# Reading a minibinder's interface with a DUF5666 protein

The starting design is a 93-residue helical minibinder that lays its third helix across the strands of its target, a DUF5666 domain-containing protein from Nitrospirota. All structures here, and all judgements of binding, are computed rather than measured.

Target: MPYFILCVSLILYGLSLNPSALADEILPIAKIMEHPADYQAKVVIVEGRASEVMELPPRFRVHRCAGGPVYDAQLFMLQDQSGSIQVGVAGACKPNAMRPVVENERVRIRGVAVADEKDPRGIPIIYADAIDRVTP

Starting design: SKLEELFEMLRKALSLLAHIDVNDPEQLEAGREELIEKMRAIRDVYYEVLDNLPDEDVKLFQIAHISVYQIFHEAKKVFGEEFAESLKKLMGF

Predicted starting complex, target first:
Amino acid sequence: MPYFILCVSLILYGLSLNPSALADEILPIAKIMEHPADYQAKVVIVEGRASEVMELPPRFRVHRCAGGPVYDAQLFMLQDQSGSIQVGVAGACKPNAMRPVVENERVRIRGVAVADEKDPRGIPIIYADAIDRVTP
Amino acid sequence: SKLEELFEMLRKALSLLAHIDVNDPEQLEAGREELIEKMRAIRDVYYEVLDNLPDEDVKLFQIAHISVYQIFHEAKKVFGEEFAESLKKLMGF
Repeated sequence: MPYFILCVSLILYGLSLNPSALADEILPIAKIMEHPADYQAKVVIVEGRASEVMELPPRFRVHRCAGGPVYDAQLFMLQDQSGSIQVGVAGACKPNAMRPVVENERVRIRGVAVADEKDPRGIPIIYADAIDRVTP
Repeated sequence: SKLEELFEMLRKALSLLAHIDVNDPEQLEAGREELIEKMRAIRDVYYEVLDNLPDEDVKLFQIAHISVYQIFHEAKKVFGEEFAESLKKLMGF
């Protein structure tokens, strides 16, 4: 019976220690907007509809890109049923290295939430690390 | 550092935009003039940082670049599209 106890313990520890099972849940946007200090510099996952998509045009003289432009950088609003938040996308050094978000697209954003710690009325933003499209 | 100075200037510009009472014409006019002054100062530091940007600061500079576009977005909400486009042109964007 010792391996049965060991197997049950490994199953329980696996469930308890499985980061995927405890991994990032989709956070209502209102939680960030109402309590920005609680999410300051934290990785969050949000999901919603993109709107007001701004394309940041390529710029030359960016040293990160060997003096070339940054492509596909964006700023947009993400709206779920609870609220709206800005999302920033840094872009890439090669064109088409990433697929830009388009107006009205549903996306899941993993990123870092940032707010103005010196102004409680400051406007929070998420800097996106990963963008997944959500199919209905 | 100049990059830290740039972030503080960007933060203050966004804070200004967050505190303007759009129903108060005097605040709107004063806020508009103040934002233009702040954006001129931001422009000067922005390009100084860009011209002397070490590799380790590139990721942070991209965040500053996004923050400039946040100012355009908020300025559009407070003062309208035409004014936001004028700020974009002032930045040389």

The binder's Ile66 meets the target's Leu56, Gly88 and Tyr127, while its Gln70, His73 and Glu74 hydrogen-bond to the target's Gln86. On the first helix, Glu8 and Arg11 form salt bridges with the target's Lys118 and Asp116. Each trial makes substitutions in the best binder so far, the parent.

## The first and third helices

Q: Is Glu74Gln predicted to be an improvement or a regression?

A: An improvement, and it becomes the parent. This third-helix residue stays against the target's Ile123 but gives up its hydrogen bond to Gln86. A neutral amide may sit more comfortably than a charge beside that hydrophobic side chain.

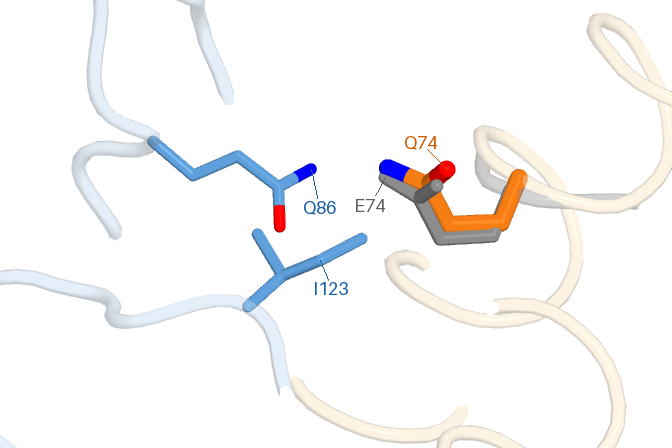
Glu74Gln near the target's Gln86 and Ile123, with the old side chain gray, the new one orange and target residues blue. Each close-up shows one of several predicted models, with close polar atoms joined by dashes; the description keeps to bonds found in a majority of the models.

Q: What do Ser15Pro and Gln74Glu do to predicted binding strength?

A: It falls sharply, and no reliable complex emerges. Glu74 merely restores the starting residue, so suspicion falls on proline, which removes Ser15's hydrogen bond to the target's Asp119 and probably distorts the first helix.

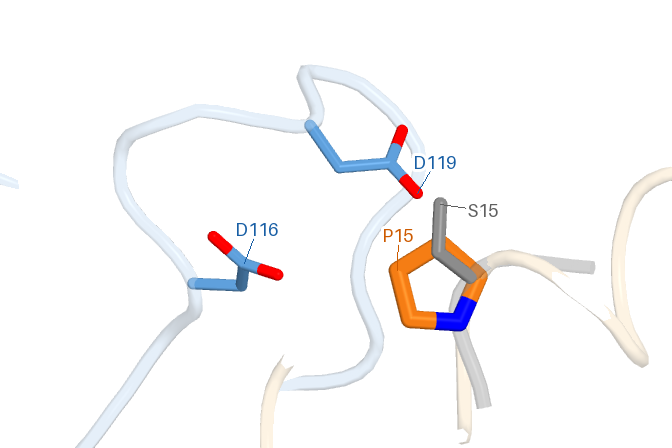
Ser15Pro beside the target's Asp116 and Asp119.

Q: Are Ala18Gly and Ile66Val favourable in the model?

A: No, strongly unfavourable, and the binder's placement becomes uncertain. Ala18 only grazes the target's Arg121, whereas Ile66 rests on Gly88 and Tyr127. Glycine could loosen the first helix, and valine could leave a gap.

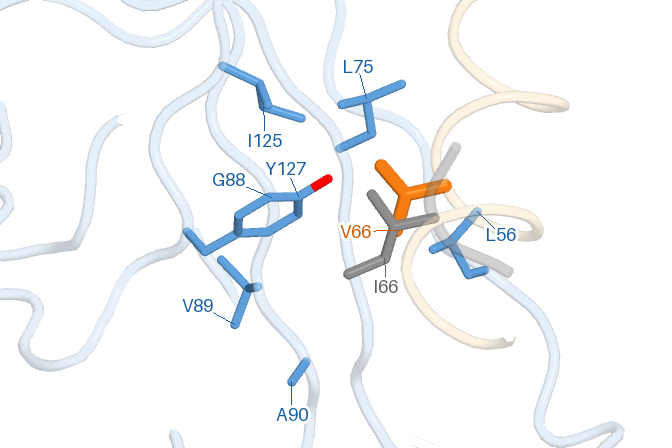
Ile66Val among the target's Leu56, Gly88 and Tyr127.

Q: Is a variant with Ser15Ala, Ile66Leu and Phe93Val worth synthesizing for tighter binding?

A: No, it is predicted to bind far worse, with no dependable pose. It removes the hydroxyl bonded to the target's Asp119, reshapes the side chain over Gly88 and takes the terminal ring away from Arg59. Any of these could matter.

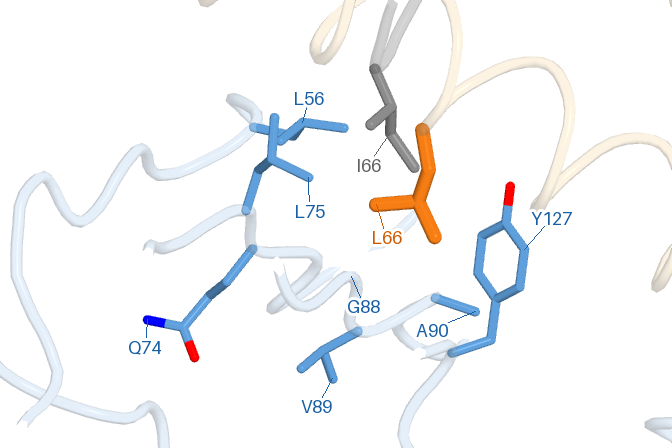
Ile66Leu near the target's Leu56, Gly88 and Tyr127.

## The strand face and its margins

Q: With Gln70Arg and His73Tyr, is affinity expected to rise or fall?

A: It rises, and both are kept. Arg70 preserves glutamine's contacts with the target's Leu75, Ile125 and Gln86 and adds a hydrogen bond to the backbone of Ile123. Tyr73 loses histidine's bond to Gln86 but still bonds to Glu52 and covers Met54 and Met77. Longer side chains with polar tips seem to suit this mixed surface.

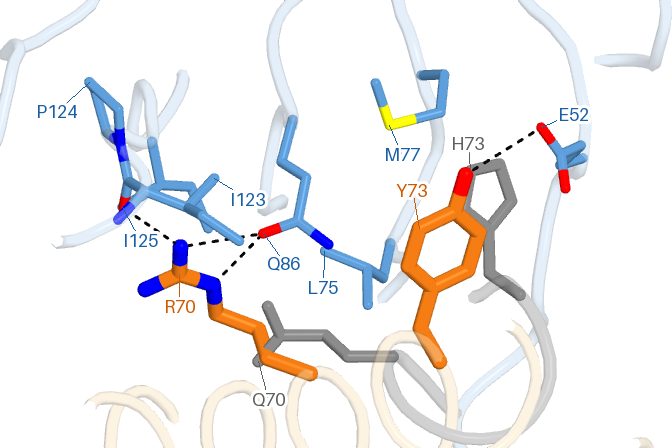
Gln70Arg and His73Tyr facing the target's Glu52, Met77, Gln86 and Ile123.

Q: Do Leu60Ile and Phe93Gln help or hurt predicted binding?

A: Neither, so the parent stays. Ile60 reaches the target's Ile5 and Val8, where leucine has no steady partner, while Gln93 only brushes the Arg59 that phenylalanine leans on. Gain and loss may cancel.

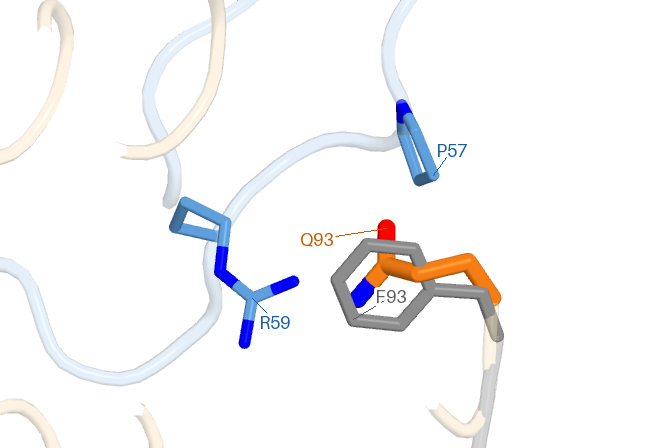
Phe93Gln beside the target's Pro57 and Arg59.

Q: Do Glu4Ile, His19Glu and Arg70Thr amount to a predicted improvement or regression?

A: A large regression, without a trustworthy complex. Glu4 has no lasting target contact, but His19 bonds to the target's Asp119, which glutamate might repel. Threonine is also probably too short to reach the Ile123 backbone as Arg70 does.

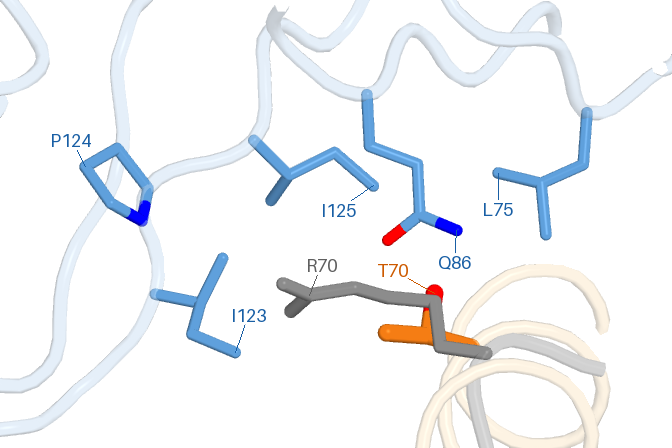
Arg70Thr near the target's Leu75, Gln86, Ile123 and Ile125.

Q: How do Arg11Gln and Ile66Met affect computed binding strength?

A: It decreases. Met66 touches more of the target than isoleucine, adding Leu75, Val89 and Ala90. But Gln11 cannot form arginine's salt bridge with Asp116, and the binder's Glu8 loses its bridge to Lys118. The lost charge pairs may outweigh the added contact.

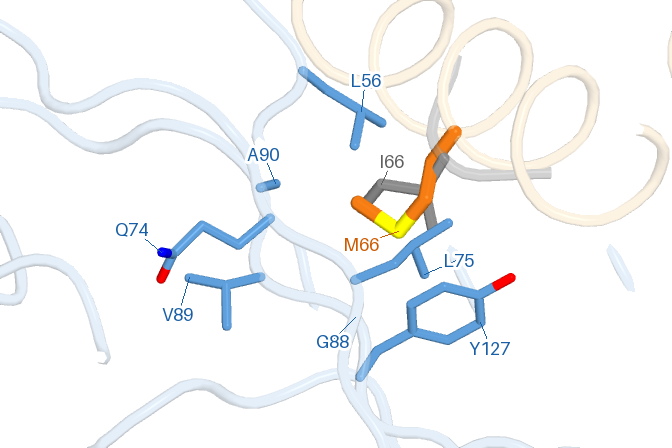
Ile66Met among the target's Leu56, Leu75, Val89 and Ala90.

Q: Does the model favour Lys59Tyr with Glu85Lys?

A: Yes, and both carry forward. The binder's Lys59 has no steady partner, whereas tyrosine lies against the target's Leu12 and Ala90, plausibly burying hydrophobic surface. The binder's Asp55 also gains hydrogen bonds to the target's His63 and Arg64. Position 85 stays clear of the target, so contacts cannot reveal its contribution.

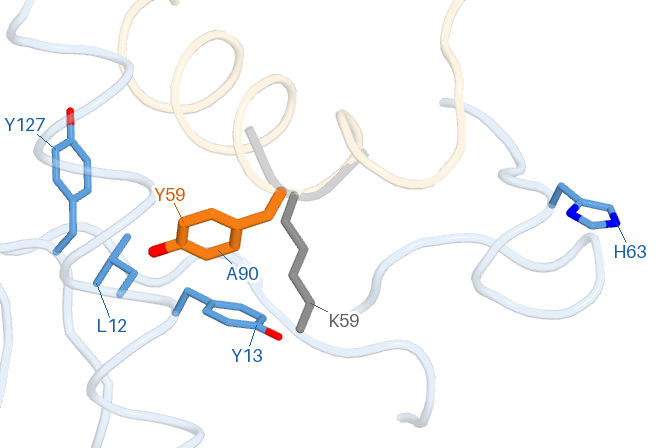
Lys59Tyr near the target's Leu12, His63 and Ala90.

## The target's loops and neighbouring strands

Q: Do the predictions justify making Asp55Thr, Ile63Leu and Tyr73His together?

A: No, this probably binds worse. Thr55 loses aspartate's hold on the target's His63 and Arg64. Leu63 keeps isoleucine's contact with Tyr127, and His73 regains its bond to Gln86 but lies less closely against Glu52. The released loop is a likely cost.

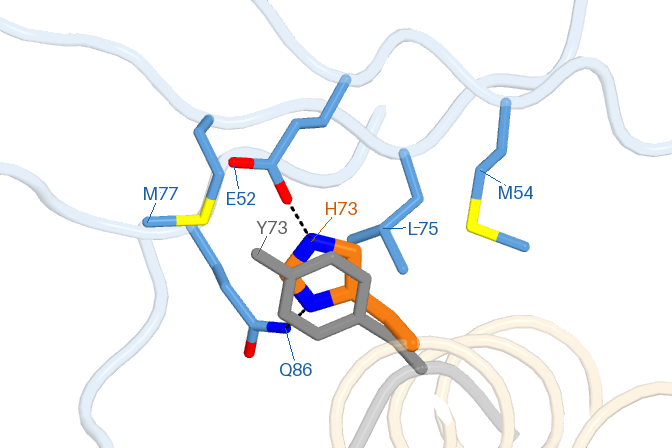
Tyr73His facing the target's Glu52, Met54, Met77 and Gln86.

Q: Do Ile66Phe and Lys88Tyr gain or lose predicted affinity?

A: They lose a great deal. Tyr88, on the fourth helix, removes a positive charge near the target's Arg59 and just skims Pro57. Phe66 trades the target's Ala90 for Ala73, and the binder's Asp55 loses its hydrogen bonds to the loop. The ring may shift the helix. Since smaller and larger replacements all appear in losing variants, isoleucine's shape may matter, though none changes alone.

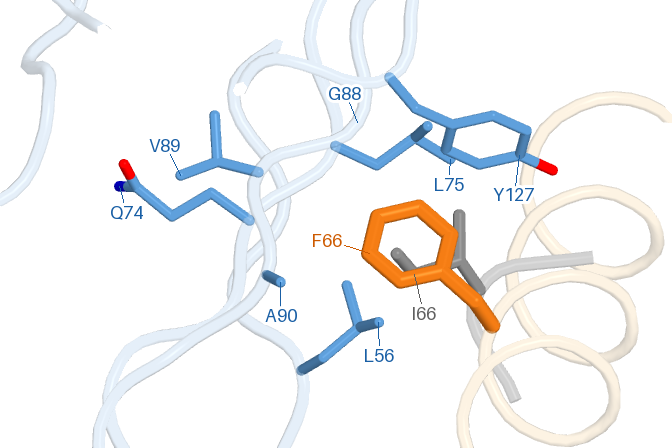
Ile66Phe among the target's Leu56, Gly88, Val89 and Tyr127.

Q: Are Arg11Glu and Leu28Ile expected to help or hurt?

A: They hurt badly. Position 28 has no steady target contact either way. Glu11 replaces a salt bridge with a like charge beside the target's Asp116, and the binder's Glu8 again parts from Lys118. Repulsion would explain a larger loss than in the trial with neutral Gln11.

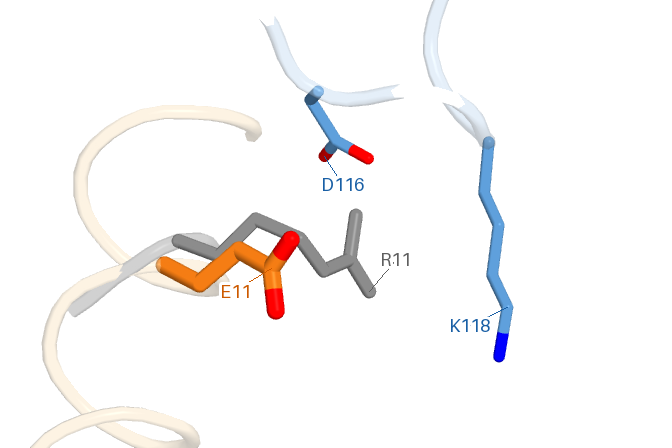
Arg11Glu beside the target's Asp116 and Lys118.

Q: Are Leu60Val and Gln62Asn a computed step forward or back?

A: A step back. Val60 loses leucine's contact with the target's Ile5. Asn62 touches the target's Phe60 and Ala90, but lacks glutamine's contact with Val70 and its hydrogen bond to the Ala90 backbone. Both side chains may simply be too short.

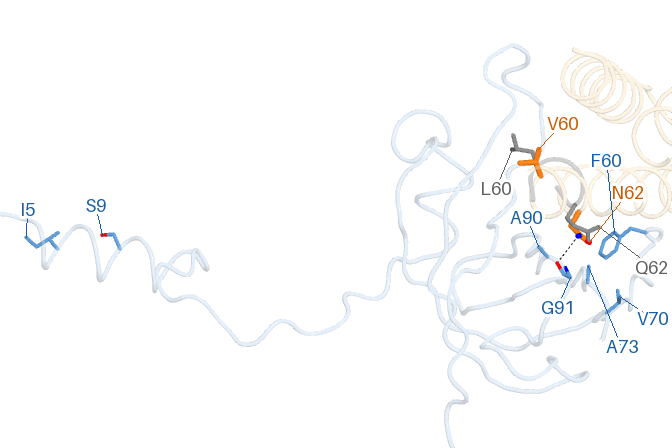
Gln62Asn and Leu60Val near the target's Ile5, Phe60, Val70 and Ala90.

Q: What is the modelled impact of Gln62Met, Ile63Lys and His65Asn?

A: Binding weakens greatly, and the pose is unresolved. Methionine cannot supply Gln62's hydrogen bond to the target's Ala90, lysine puts a charge where Ile63 meets Tyr127, and asparagine removes the ring touching Phe60. Their shares cannot be separated.

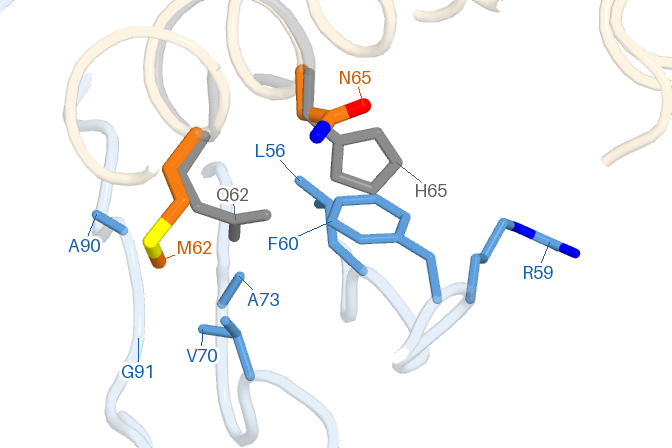
Gln62Met and His65Asn, laid onto the parent's pose, near the target's Phe60, Val70 and Ala90.

Q: Are Arg70His and Tyr73Phe predicted to be favourable?

A: No, markedly unfavourable. Both still touch the target, but His70 lacks arginine's hydrogen bonds to Gln86 and the Ile123 backbone, and Phe73 lacks the hydroxyl for Glu52. The binder's Asp55 loses its loop bonds too. Covering this surface seems insufficient without satisfying its polar groups.

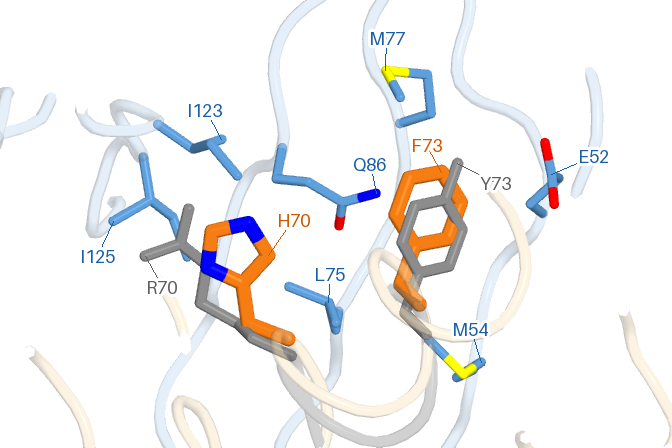
Arg70His and Tyr73Phe facing the target's Glu52, Met77, Gln86 and Ile123.

Q: Would Tyr46Phe, His65Asn and Ser67Asn be worth synthesizing together?

A: Likely yes, as predicted binding improves, and all are kept. On the second helix, Phe46 settles against the target's Phe60, which tyrosine hardly reaches. Asn65 moves from Phe60 to Leu56, and Asn67 hydrogen-bonds to Tyr127, which serine only grazes. Ring contact and the new bond may both contribute. Asn65 is evidently tolerated in this company, despite appearing earlier in a losing variant.

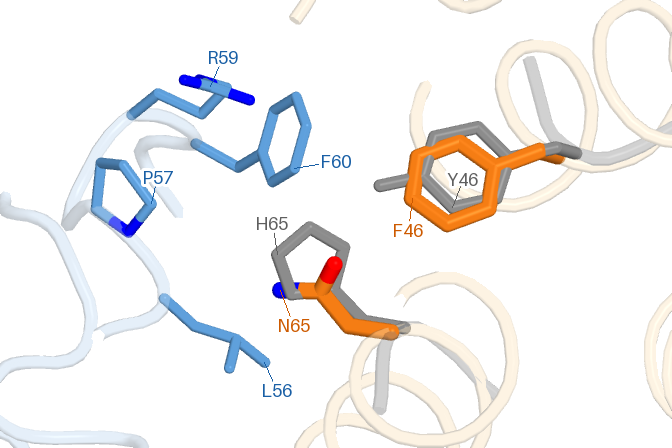
His65Asn and Tyr46Phe near the target's Leu56, Arg59 and Phe60.

## The interface as a whole

This last variant is the best overall, with a confidently modelled interface and far better predicted binding than the start. It carries Tyr46Phe, Lys59Tyr, His65Asn, Ser67Asn, Gln70Arg, His73Tyr, Glu74Gln and Glu85Lys.

Final design: SKLEELFEMLRKALSLLAHIDVNDPEQLEAGREELIEKMRAIRDVFYEVLDNLPDEDVYLFQIANINVYRIFYQAKKVFGEEFAKSLKKLMGF

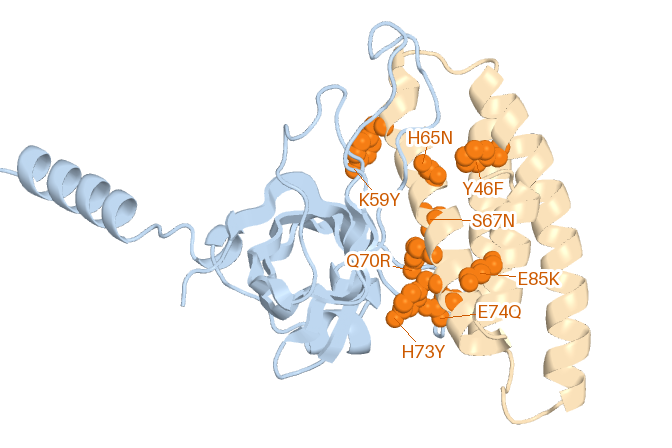
The final complex, with the target pale blue, the binder pale orange and side chains that differ from the start as orange spheres.

The predictions favour a third helix with a hydrophobic centre: Ile66 over the target's Gly88 and Val89, Ile63 against Tyr127, and Tyr59 on Ala90. Around it they favour side chains able to hydrogen-bond: Asp55 to the target's His63 and Arg64, Gln62 to the Ala90 backbone, Asn67 to Tyr127, Arg70 to Gln86 and Ile123, and Tyr73 to Glu52. Neutral Gln74 is preferred to glutamate, the only accepted substitution tested alone.

On the flanks, they favour Arg11 and Glu8 paired with the target's Asp116 and Lys118, Ser15 and His19 bonded to Asp119, and hydrophobic Phe46 against Phe60. They argue against proline in the first helix, acids facing those aspartates, reshaping Ile66, and shortening side chains that reach the target's backbone.